# A minibinder against a fimbrial chaperone protein

This site on a fimbrial chaperone protein from Gammaproteobacteria posed a problem of mixed chemistry: a binder had to cover greasy side chains on both a strand and a helix while accommodating the charged groups beside them. All structures and binding effects here were predicted, and none should be taken as an experimental finding.

Target sequence: MNVQQMAMSLFSIFGGKQFCKYCNNGNKRVYPSDQPYVNVQLNNVGDVPALMQAWIDMGDPDASPEQINAPFLITPPIARIEGNKGQTLRLTYTGEPLPSDRESIFYLNVMDIPPNPKDKSKNYLQIALRSRIKLFFRPITLSMPLEAAFQQVKWKIVGKQVVAENPTPYYITYSNIELLQGKNNVTLPRAGMVAPFSQASFNVNHSLKQVKNINWTVINDYGGRQTGTSPLQ

Starting binder, 75 residues: SDLMIDAYIKMDFIDEDLKKVAKEVEDLVIKEFGGADGFKMKTKDKGDKIEIKVRFYLDGVPIRLFIKITVSKAN

The predicted pose of the binder on its target:
């Protein structure tokens, strides 16, 4: 296989929308604090057996799984999944103290470990895929539902940045932020997540004139998009 | 928004100039994905291997991709 053939194999994987052999539907998981465990379903959509490794990291995507001390156990952490079969992961909170007044964020990793090639005397291509989704530990003692929190974020413009101040106990993830500027609305080039009781700044690539309102789009607990409008402060 | 997918890709070549191969891989990545939202590519020559790191968002879906391509000699 030459360089161009190997590159075309890569492009067909990502162009075909079949990018994750083990990805379950959904881009986050919520762990309510009163649950003894939560389940995550993995499916091998390929026709051959695959080796899976799963772990939870605390925000460093490069941290070694053996050195991470997250307050969760995964059962099983390693499994061989036959073609067209599934594996249920059990995530168990181990009880180490976490803040009771806000969500805590972790990341669930699932990695497909490919077999080594039999013939190392030829050009070869190996592809390992790792999916990394957010895992929110959510205290049941929070007095406000997530849906109410979306409208409570305070927005201002400071220089060439839009600042979102999140006074709520939730992580709020924006998929889109649009500044309402009359006929020429400006969509920010990048949206993102704002931590509980914190603020985040988003760069603006345009000169801004008389922006009074922001249209925002958030990701809710069901993986759906939900829109709203808030004034600038 | 945000499912992140990391792809770790090992390309092992026999009797090839790694810098030449890495340049060909870079050119193909740019040709295919260079117009993608948030596209960034960095290449690091570690002597015995060349690592190409690529980041971008897939068009039309809420997925962020990171691709690490390692070009090295077989054997």
């Amino acid at each position: 296989m030459n360089v161009q053939q190997m590159a075309m194999s890569l492009f067909s994987i990502f162009g075909g929308k079949q990018f994750c052999k083990y990805c379950n539907n959904g881009n986050k998981r919520v762990y309510p604090s009163d649950q003894p465990y939560v389940n995550v379903q993995l499916n091998n959509v390929g026709d051959v057996p695959a080796l899976m490794q799963a772990w939870i990291d605390m925000g460093d995507p490069d941290a070694s799984p053996e050195q991470i001390n997250a307050p969760f156990l995964i059962t099983p952490p390693i499994a061989r999944i036959e073609g067209n079969k599934g594996q249920t992961l059990r995530l168990t909170y181990t009880g180490e103290p976490l803040p009771s007044d806000r969500e805590s964020i972790f990341y669930l990793n699932v990695m497909d470990i490919p077999p080594n090639p039999k013939d190392k005397s030829k050009n070869y291509l190996q592809i390992a895929l790792r999916s990394r989704i957010k895992l929110f530990f959510r205290p049941i003692t929070l007095s406000m539902p997530l849906e109410a929190a979306f409208q409570q974020v305070k927005w201002k413009i400071v220089g060439k940045q839009v600042v979102a101040e999140n006074p709520t106990p939730y992580y709020i993830t924006y998929s889109n932020i649009e500044l309402l500027q009359g006929k020429n609305n400006v969509t920010l080039p990048r949206a993102g997540m704002v931590a509980p009781f914190s603020q985040a700044s988003f760069n603006v690539n345009h000169s801004l004139k008389q922006v009074k309102n922001i249209n925002w789009t958030v990701i809710n607990d069901y993986g759906g998009r939900q829109t709203g409008t808030s004034p600038l402060q | 928004s945000d499912l992140m997918i990391d792809a770790y890709i090992k390309m092992d070549f026999i009797d090839e100039d790694l810098k030449k191969v890495a340049k060909e891989v870079e050119d193909l990545v740019i040709k295919e994905f260079g117009g993608a939202d948030g596209f960034k590519m960095k290449t690091k020559d570690k002597g015995d291997k060349i690592e190409i790191k690529v980041r971008f968002y897939l068009d039309g879906v809420p997925i962020r991709l990171f691709i690490k391509i390692t070009v090295s000699k077989a054997n």

Initially, I5, I9, M11 and F13 on the binder's first strand lay against target L129, I127, L125, N123 and M6, and binder D6 formed a salt bridge with target R130. The binder's first helix and fourth strand covered target V3, A7, F11 and F14. Each mutant was built from and compared with the current lead, beginning with this design.

## I67->T

Here I67->T lowered predicted binding. Isoleucine on the binder's fourth strand had rested against target F14, whereas the mutant could not be placed reliably. Threonine is also branched, but smaller and more polar, which probably suited these nonpolar surroundings less well. The starting design remained the lead.

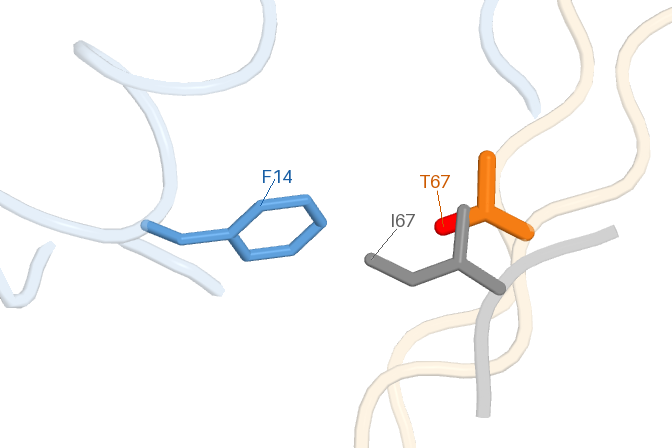
I67->T near target F14, with the mutant laid onto the earlier pose, the old side chain gray, the new one orange and target residues blue. Only one of the repeated predictions is pictured each time, with dashes for its possible hydrogen bonds; a bond that most other predictions lack is treated as absent in the text.

## D12->V

When D12->V was made, predicted recognition of the target improved greatly. Aspartate on the binder's first strand had only grazed target K122 and N123. In a shifted pose, valine lay against target Y124 and formed a backbone hydrogen bond with it. Valine favors extended strands and offers a nonpolar surface, so it plausibly helped both contacts. This mutant became the current lead.

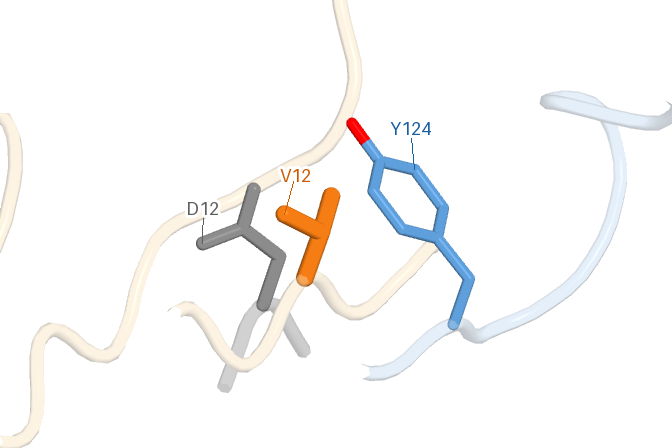
D12->V beside target Y124.

## F33->H

Relative to the current lead, F33->H made the modelled interaction neither stronger nor weaker. Phenylalanine on the binder's first helix had touched target F11 and F14, while histidine reached only F11. Contact with F14 from this position was apparently dispensable. The mutation was not kept.

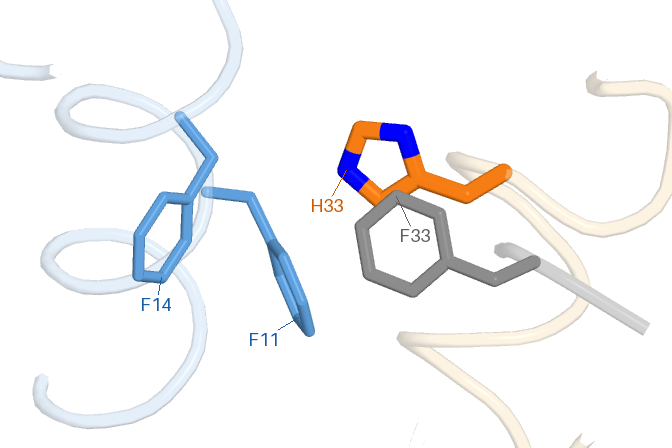
F33->H with target F11 and F14.

## M11->E

With M11->E in place, the binder was predicted to fall far short of the current lead. Methionine on its first strand had nestled against target M6 and L125, and no dependable pose emerged with glutamate. The likely cost was putting a water-loving carboxylate between nonpolar side chains. M11 stayed.

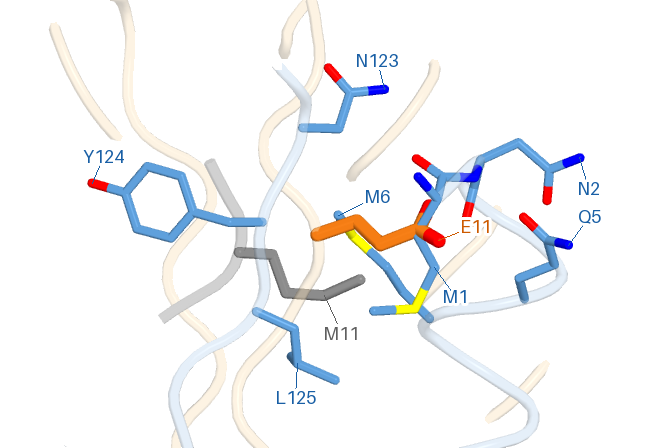
M11->E laid onto the earlier pose, with target residues including M6, N123, Y124 and L125.

## I67->E

Here I67->E sharply reduced computed binding. Unlike isoleucine, which had touched target F14, glutamate made no persistent contact. The pose moved, and binder V29 lost target F11. Together with the threonine result, this suggested that position 67 needed a nonpolar side chain, whether for the interface or for the binder's own fold. I67 was retained.

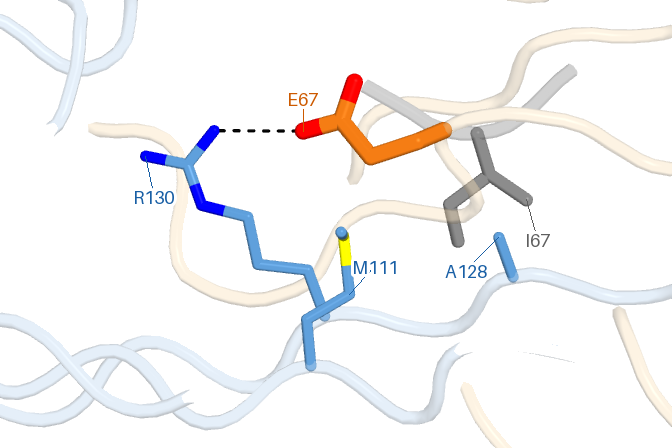
I67->E with the old binder laid onto the new pose, showing target M111, A128 and R130.

## V12->P

Once V12->P was introduced, predicted recognition deteriorated severely. Valine had held target Y124 through both side chain and backbone, but the proline mutant had no trustworthy placement. Proline lacks an amide hydrogen and bends strands, so it probably disrupted the backbone pairing. The current lead kept V12.

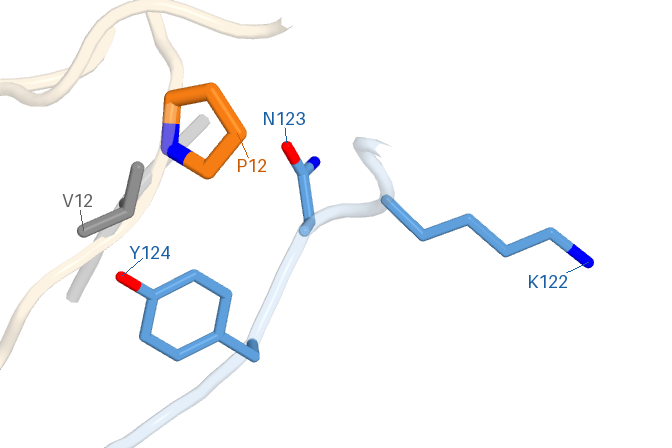
V12->P with target K122, N123 and Y124.

## M11->H

Compared with the current lead, M11->H made the predicted interaction far weaker. Methionine's fit against target M6 and L125 gave way to an uncertain pose. Histidine is usually uncharged, so charge alone was unlikely to explain both losses at this position; a flexible, nonpolar side chain seemed to be preferred. The mutant was dropped.

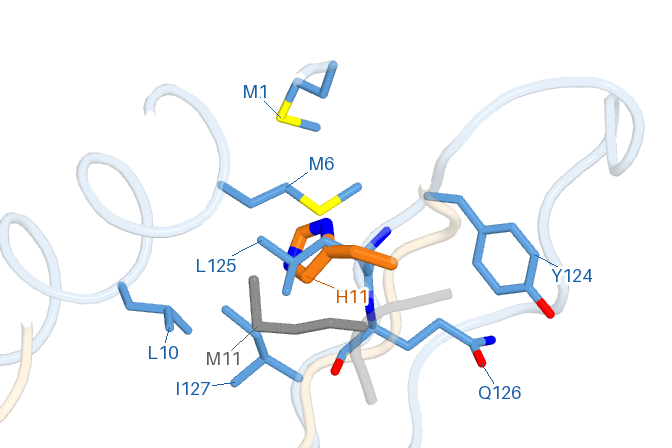
M11->H laid onto the earlier pose, with target residues including M6, L10, L125 and I127.

## Y8->E

Carrying Y8->E, the binder underperformed the current lead in the prediction. Tyrosine on its first strand had spread across target M111, A128 and R130. Glutamate preserved only the backbone hydrogen bond to A128 and formed no salt bridge with R130. The broad ring evidently offered more than a negative charge did, and Y8 stayed.

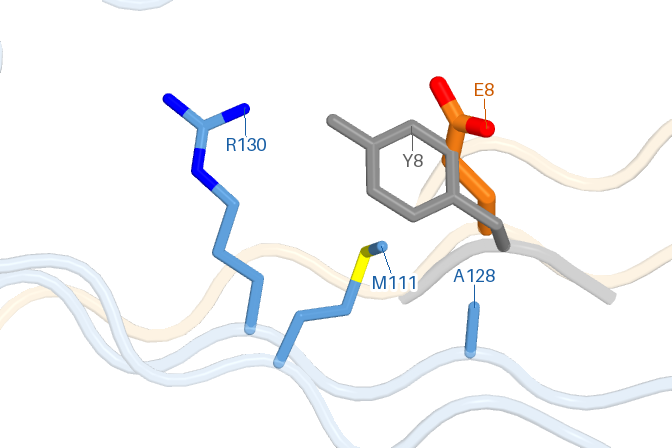
Y8->E with target M111, A128 and R130.

## D6->T

Here D6->T raised predicted binding. Aspartate on the binder's first strand had met target R130 through packing, a salt bridge and a backbone hydrogen bond, of which threonine kept just the last. The contacts alone did not explain the gain, though threonine's preference for strands may have steadied the pairing. This mutant became the current lead.

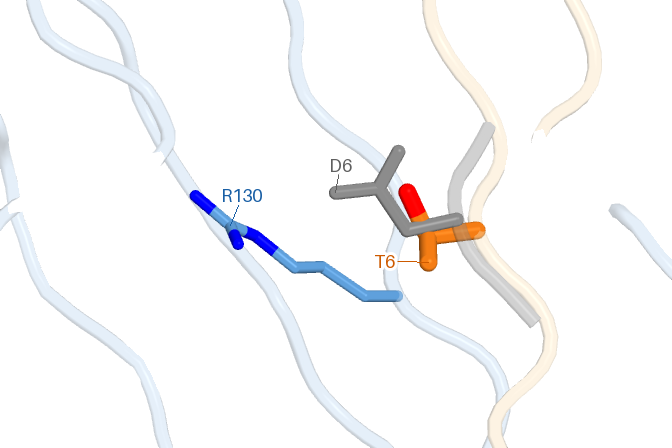
D6->T beside target R130.

## V12->N

When V12->N was made, modelled recognition declined. Asparagine kept valine's backbone bond and packing with target Y124 and even added a hydrogen bond to it, but neighboring binder F13 lost target N123. Like aspartate and proline, asparagine is a poorer strand former than valine, which may have outweighed the added bond. V12 was retained.

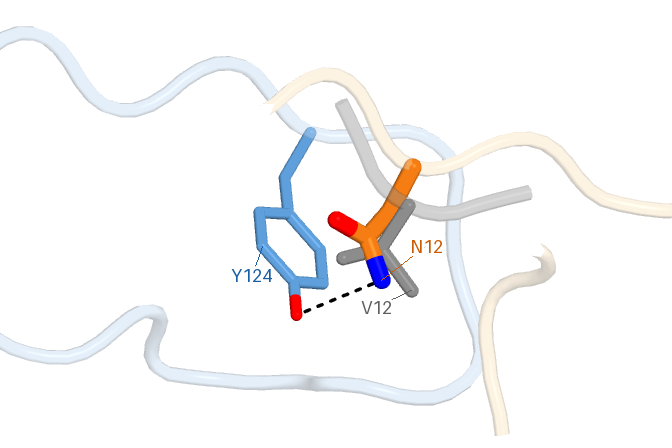
V12->N beside target Y124.

## G60->D

Relative to the current lead, G60->D made the computed interaction much stronger. Glycine in this binder loop had no lasting contact, and aspartate merely brushed target S175. The larger changes lay elsewhere: binder D2 gained packing with target K28 and a backbone hydrogen bond with K134, and binder M4 reached target P61, while binder A7 and I67 left target F14.

The benefit therefore seemed indirect, perhaps arising from a less flexible loop that seated the start of the first strand better. This mutant became the current lead.

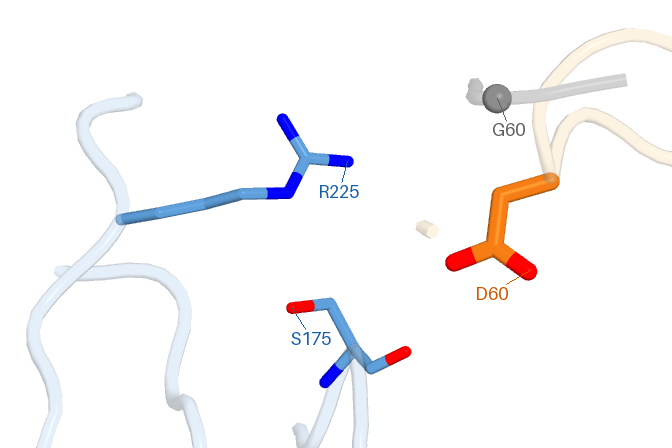
G60->D with the old binder laid onto the new pose, showing target S175 and R225.

## I9->L

With I9->L in place, the binder was predicted to match the current lead. Leucine kept this first-strand position against target L10 and I127 and also reached L125, while binder L28 and V29 lost target F11. Either aliphatic shape appeared to suit this greasy patch. The mutation was not adopted.

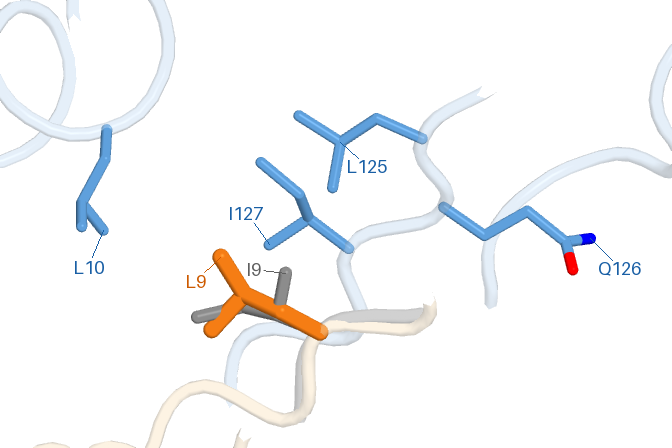
I9->L with target L10, L125, Q126 and I127.

## L28->I

Here L28->I kept predicted binding steady. From the binder's first helix, isoleucine touched target V3, Q4, A7 and F11 just as leucine had, although binder V29 lost F11. Similar size and nonpolar character probably mattered more than the position of the branch. L28 stayed.

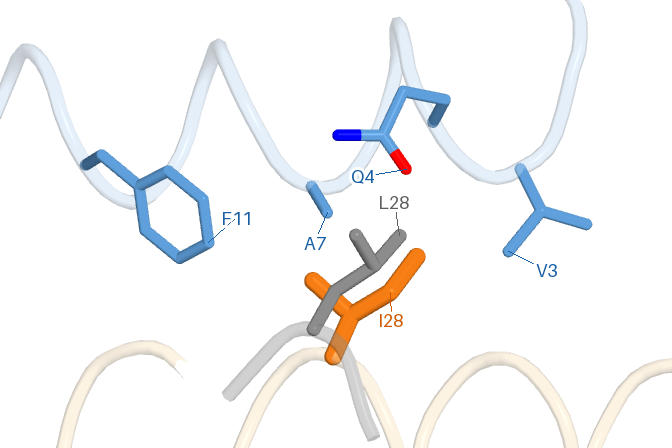
L28->I with target V3, Q4, A7 and F11.

## E32->I

After E32->I, computed recognition continued essentially unaltered. Glutamate on the binder's first helix had leaned on target F11, and isoleucine touched both F11 and A7. However, binder L28, V29 and F33 all lost F11, so the new side chain seemed to redistribute the packing more than add to it. The current lead was unchanged.

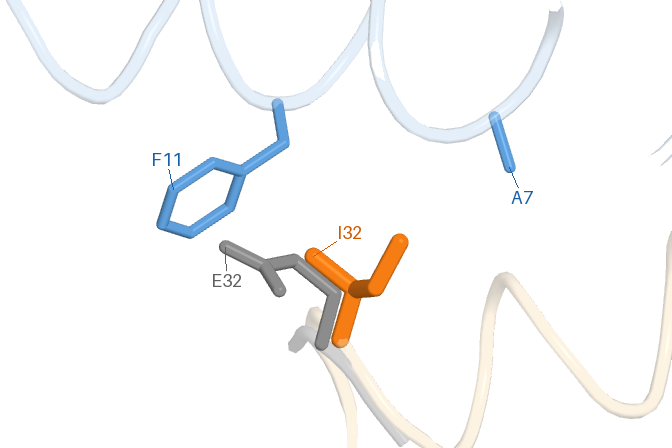
E32->I with target A7 and F11.

## I5->E

Against the current lead, I5->E left the predicted interaction about as strong as before. Glutamate retained isoleucine's packing with target F19 and S131, adding hydrogen bonds to S131 and the backbone of target C20. These partners may have offset the cost of placing a charge at this point on the first strand. I5 was retained.

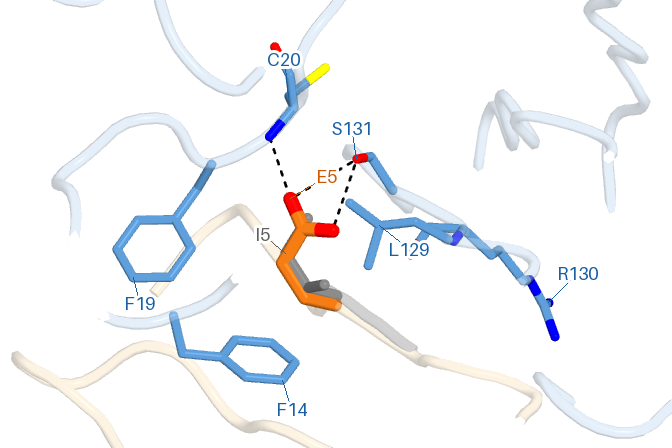
I5->E with target residues including F19, C20 and S131.

## F33->L

Bearing F33->L, the binder ran level with the current lead in the prediction. Like histidine, leucine held target F11 and gave up F14. Binder E32 picked up target M8, while binder L28 lost F11. An aromatic ring was apparently unnecessary here, but removing it brought no advantage, and F33 stayed.

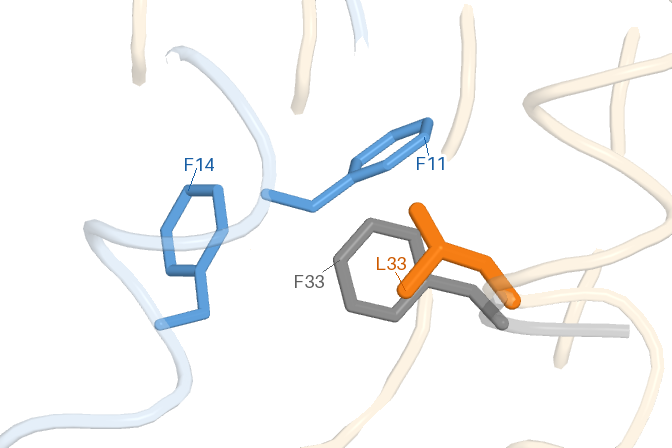
F33->L with target F11 and F14.

## D2->W

Here D2->W weakened modelled binding. Aspartate near the binder's amino terminus had touched target K28 and I219 and held K134 by a salt bridge and a backbone hydrogen bond. Tryptophan only packed against K134 and I219, and binder L28 lost target Q4. Bulk seemed a poor substitute for polar bonds among these lysines, so D2 was kept.

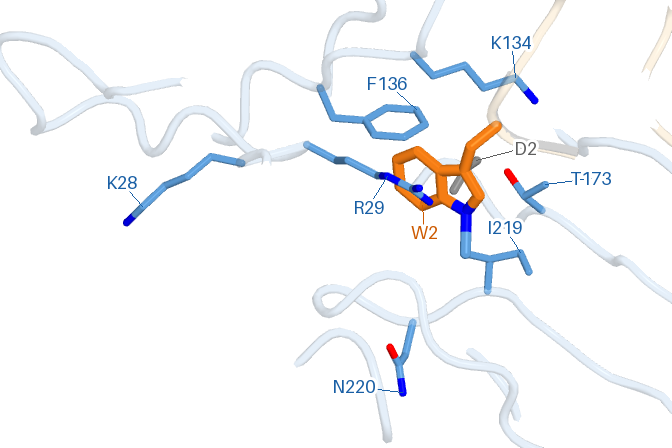
D2->W with target residues including K28, K134 and I219.

## L58->E

When L58->E was made, predicted recognition held about constant. Leucine on the binder's third strand had touched target F14 and F19. Glutamate kept only F19, and binder V29 lost target F11. The contacts did not explain this tolerance, although the carboxylate may have stayed exposed to water. The mutation was not carried forward.

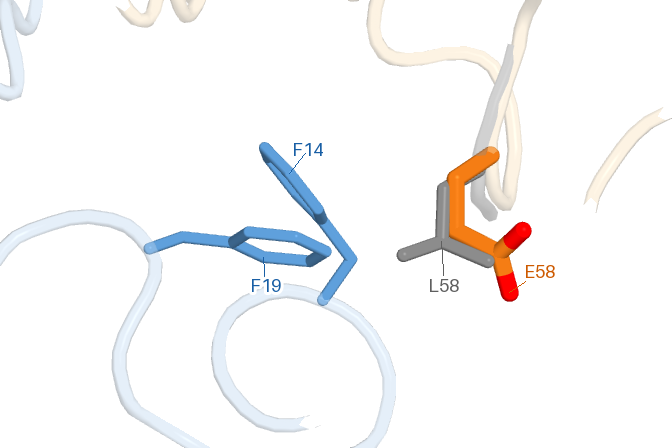
L58->E with target F14 and F19.

## The resulting design

The best design overall carried D6->T/D12->V/G60->D. It was predicted to bind far better than the starting design, with a confidently modelled interface.

Final binder: SDLMITAYIKMVFIDEDLKKVAKEVEDLVIKEFGGADGFKMKTKDKGDKIEIKVRFYLDDVPIRLFIKITVSKAN

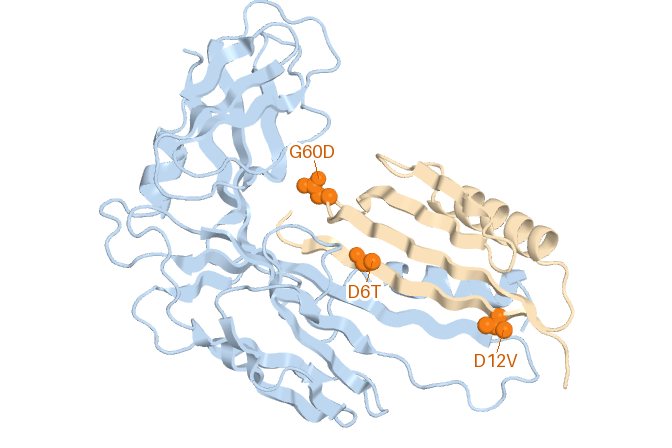
The whole final complex, with the target pale blue, the binder pale orange and the side chains that differ from the start as orange spheres.

## What this target wants from a binder

Above all, the predictions favored an extended binder strand paired with the target's backbone. Binder D2, M4, T6, Y8, K10 and V12 bonded in sequence to target K134, R132, R130, A128, Q126 and Y124. Branched strand formers were preferred at positions 6 and 12, with threonine beating aspartate at 6 despite the lost salt bridge.

Along that strand, the models favored flexible, nonpolar methionine at 11 against target M6 and L125, a broad tyrosine ring at 8 over target M111, A128 and R130, and aspartate at 2 beside target K134. Position 9 accepted either isoleucine or leucine. Away from the strand, aspartate was strongly preferred to glycine at 60, and isoleucine to polar residues at 67, although neither made substantial target contact in the final design.

Binder positions 28, 32 and 33, which covered the target helix around F11, tolerated the substitutions tried without predicted gain, as did positions 5 and 58 near target F19.

The predictions argued against glutamate or histidine at 11, proline, aspartate or asparagine at 12, glutamate at 8, tryptophan at 2, and threonine or glutamate at 67. An added hydrogen bond or nonpolar contact was not in itself enough to improve computed binding.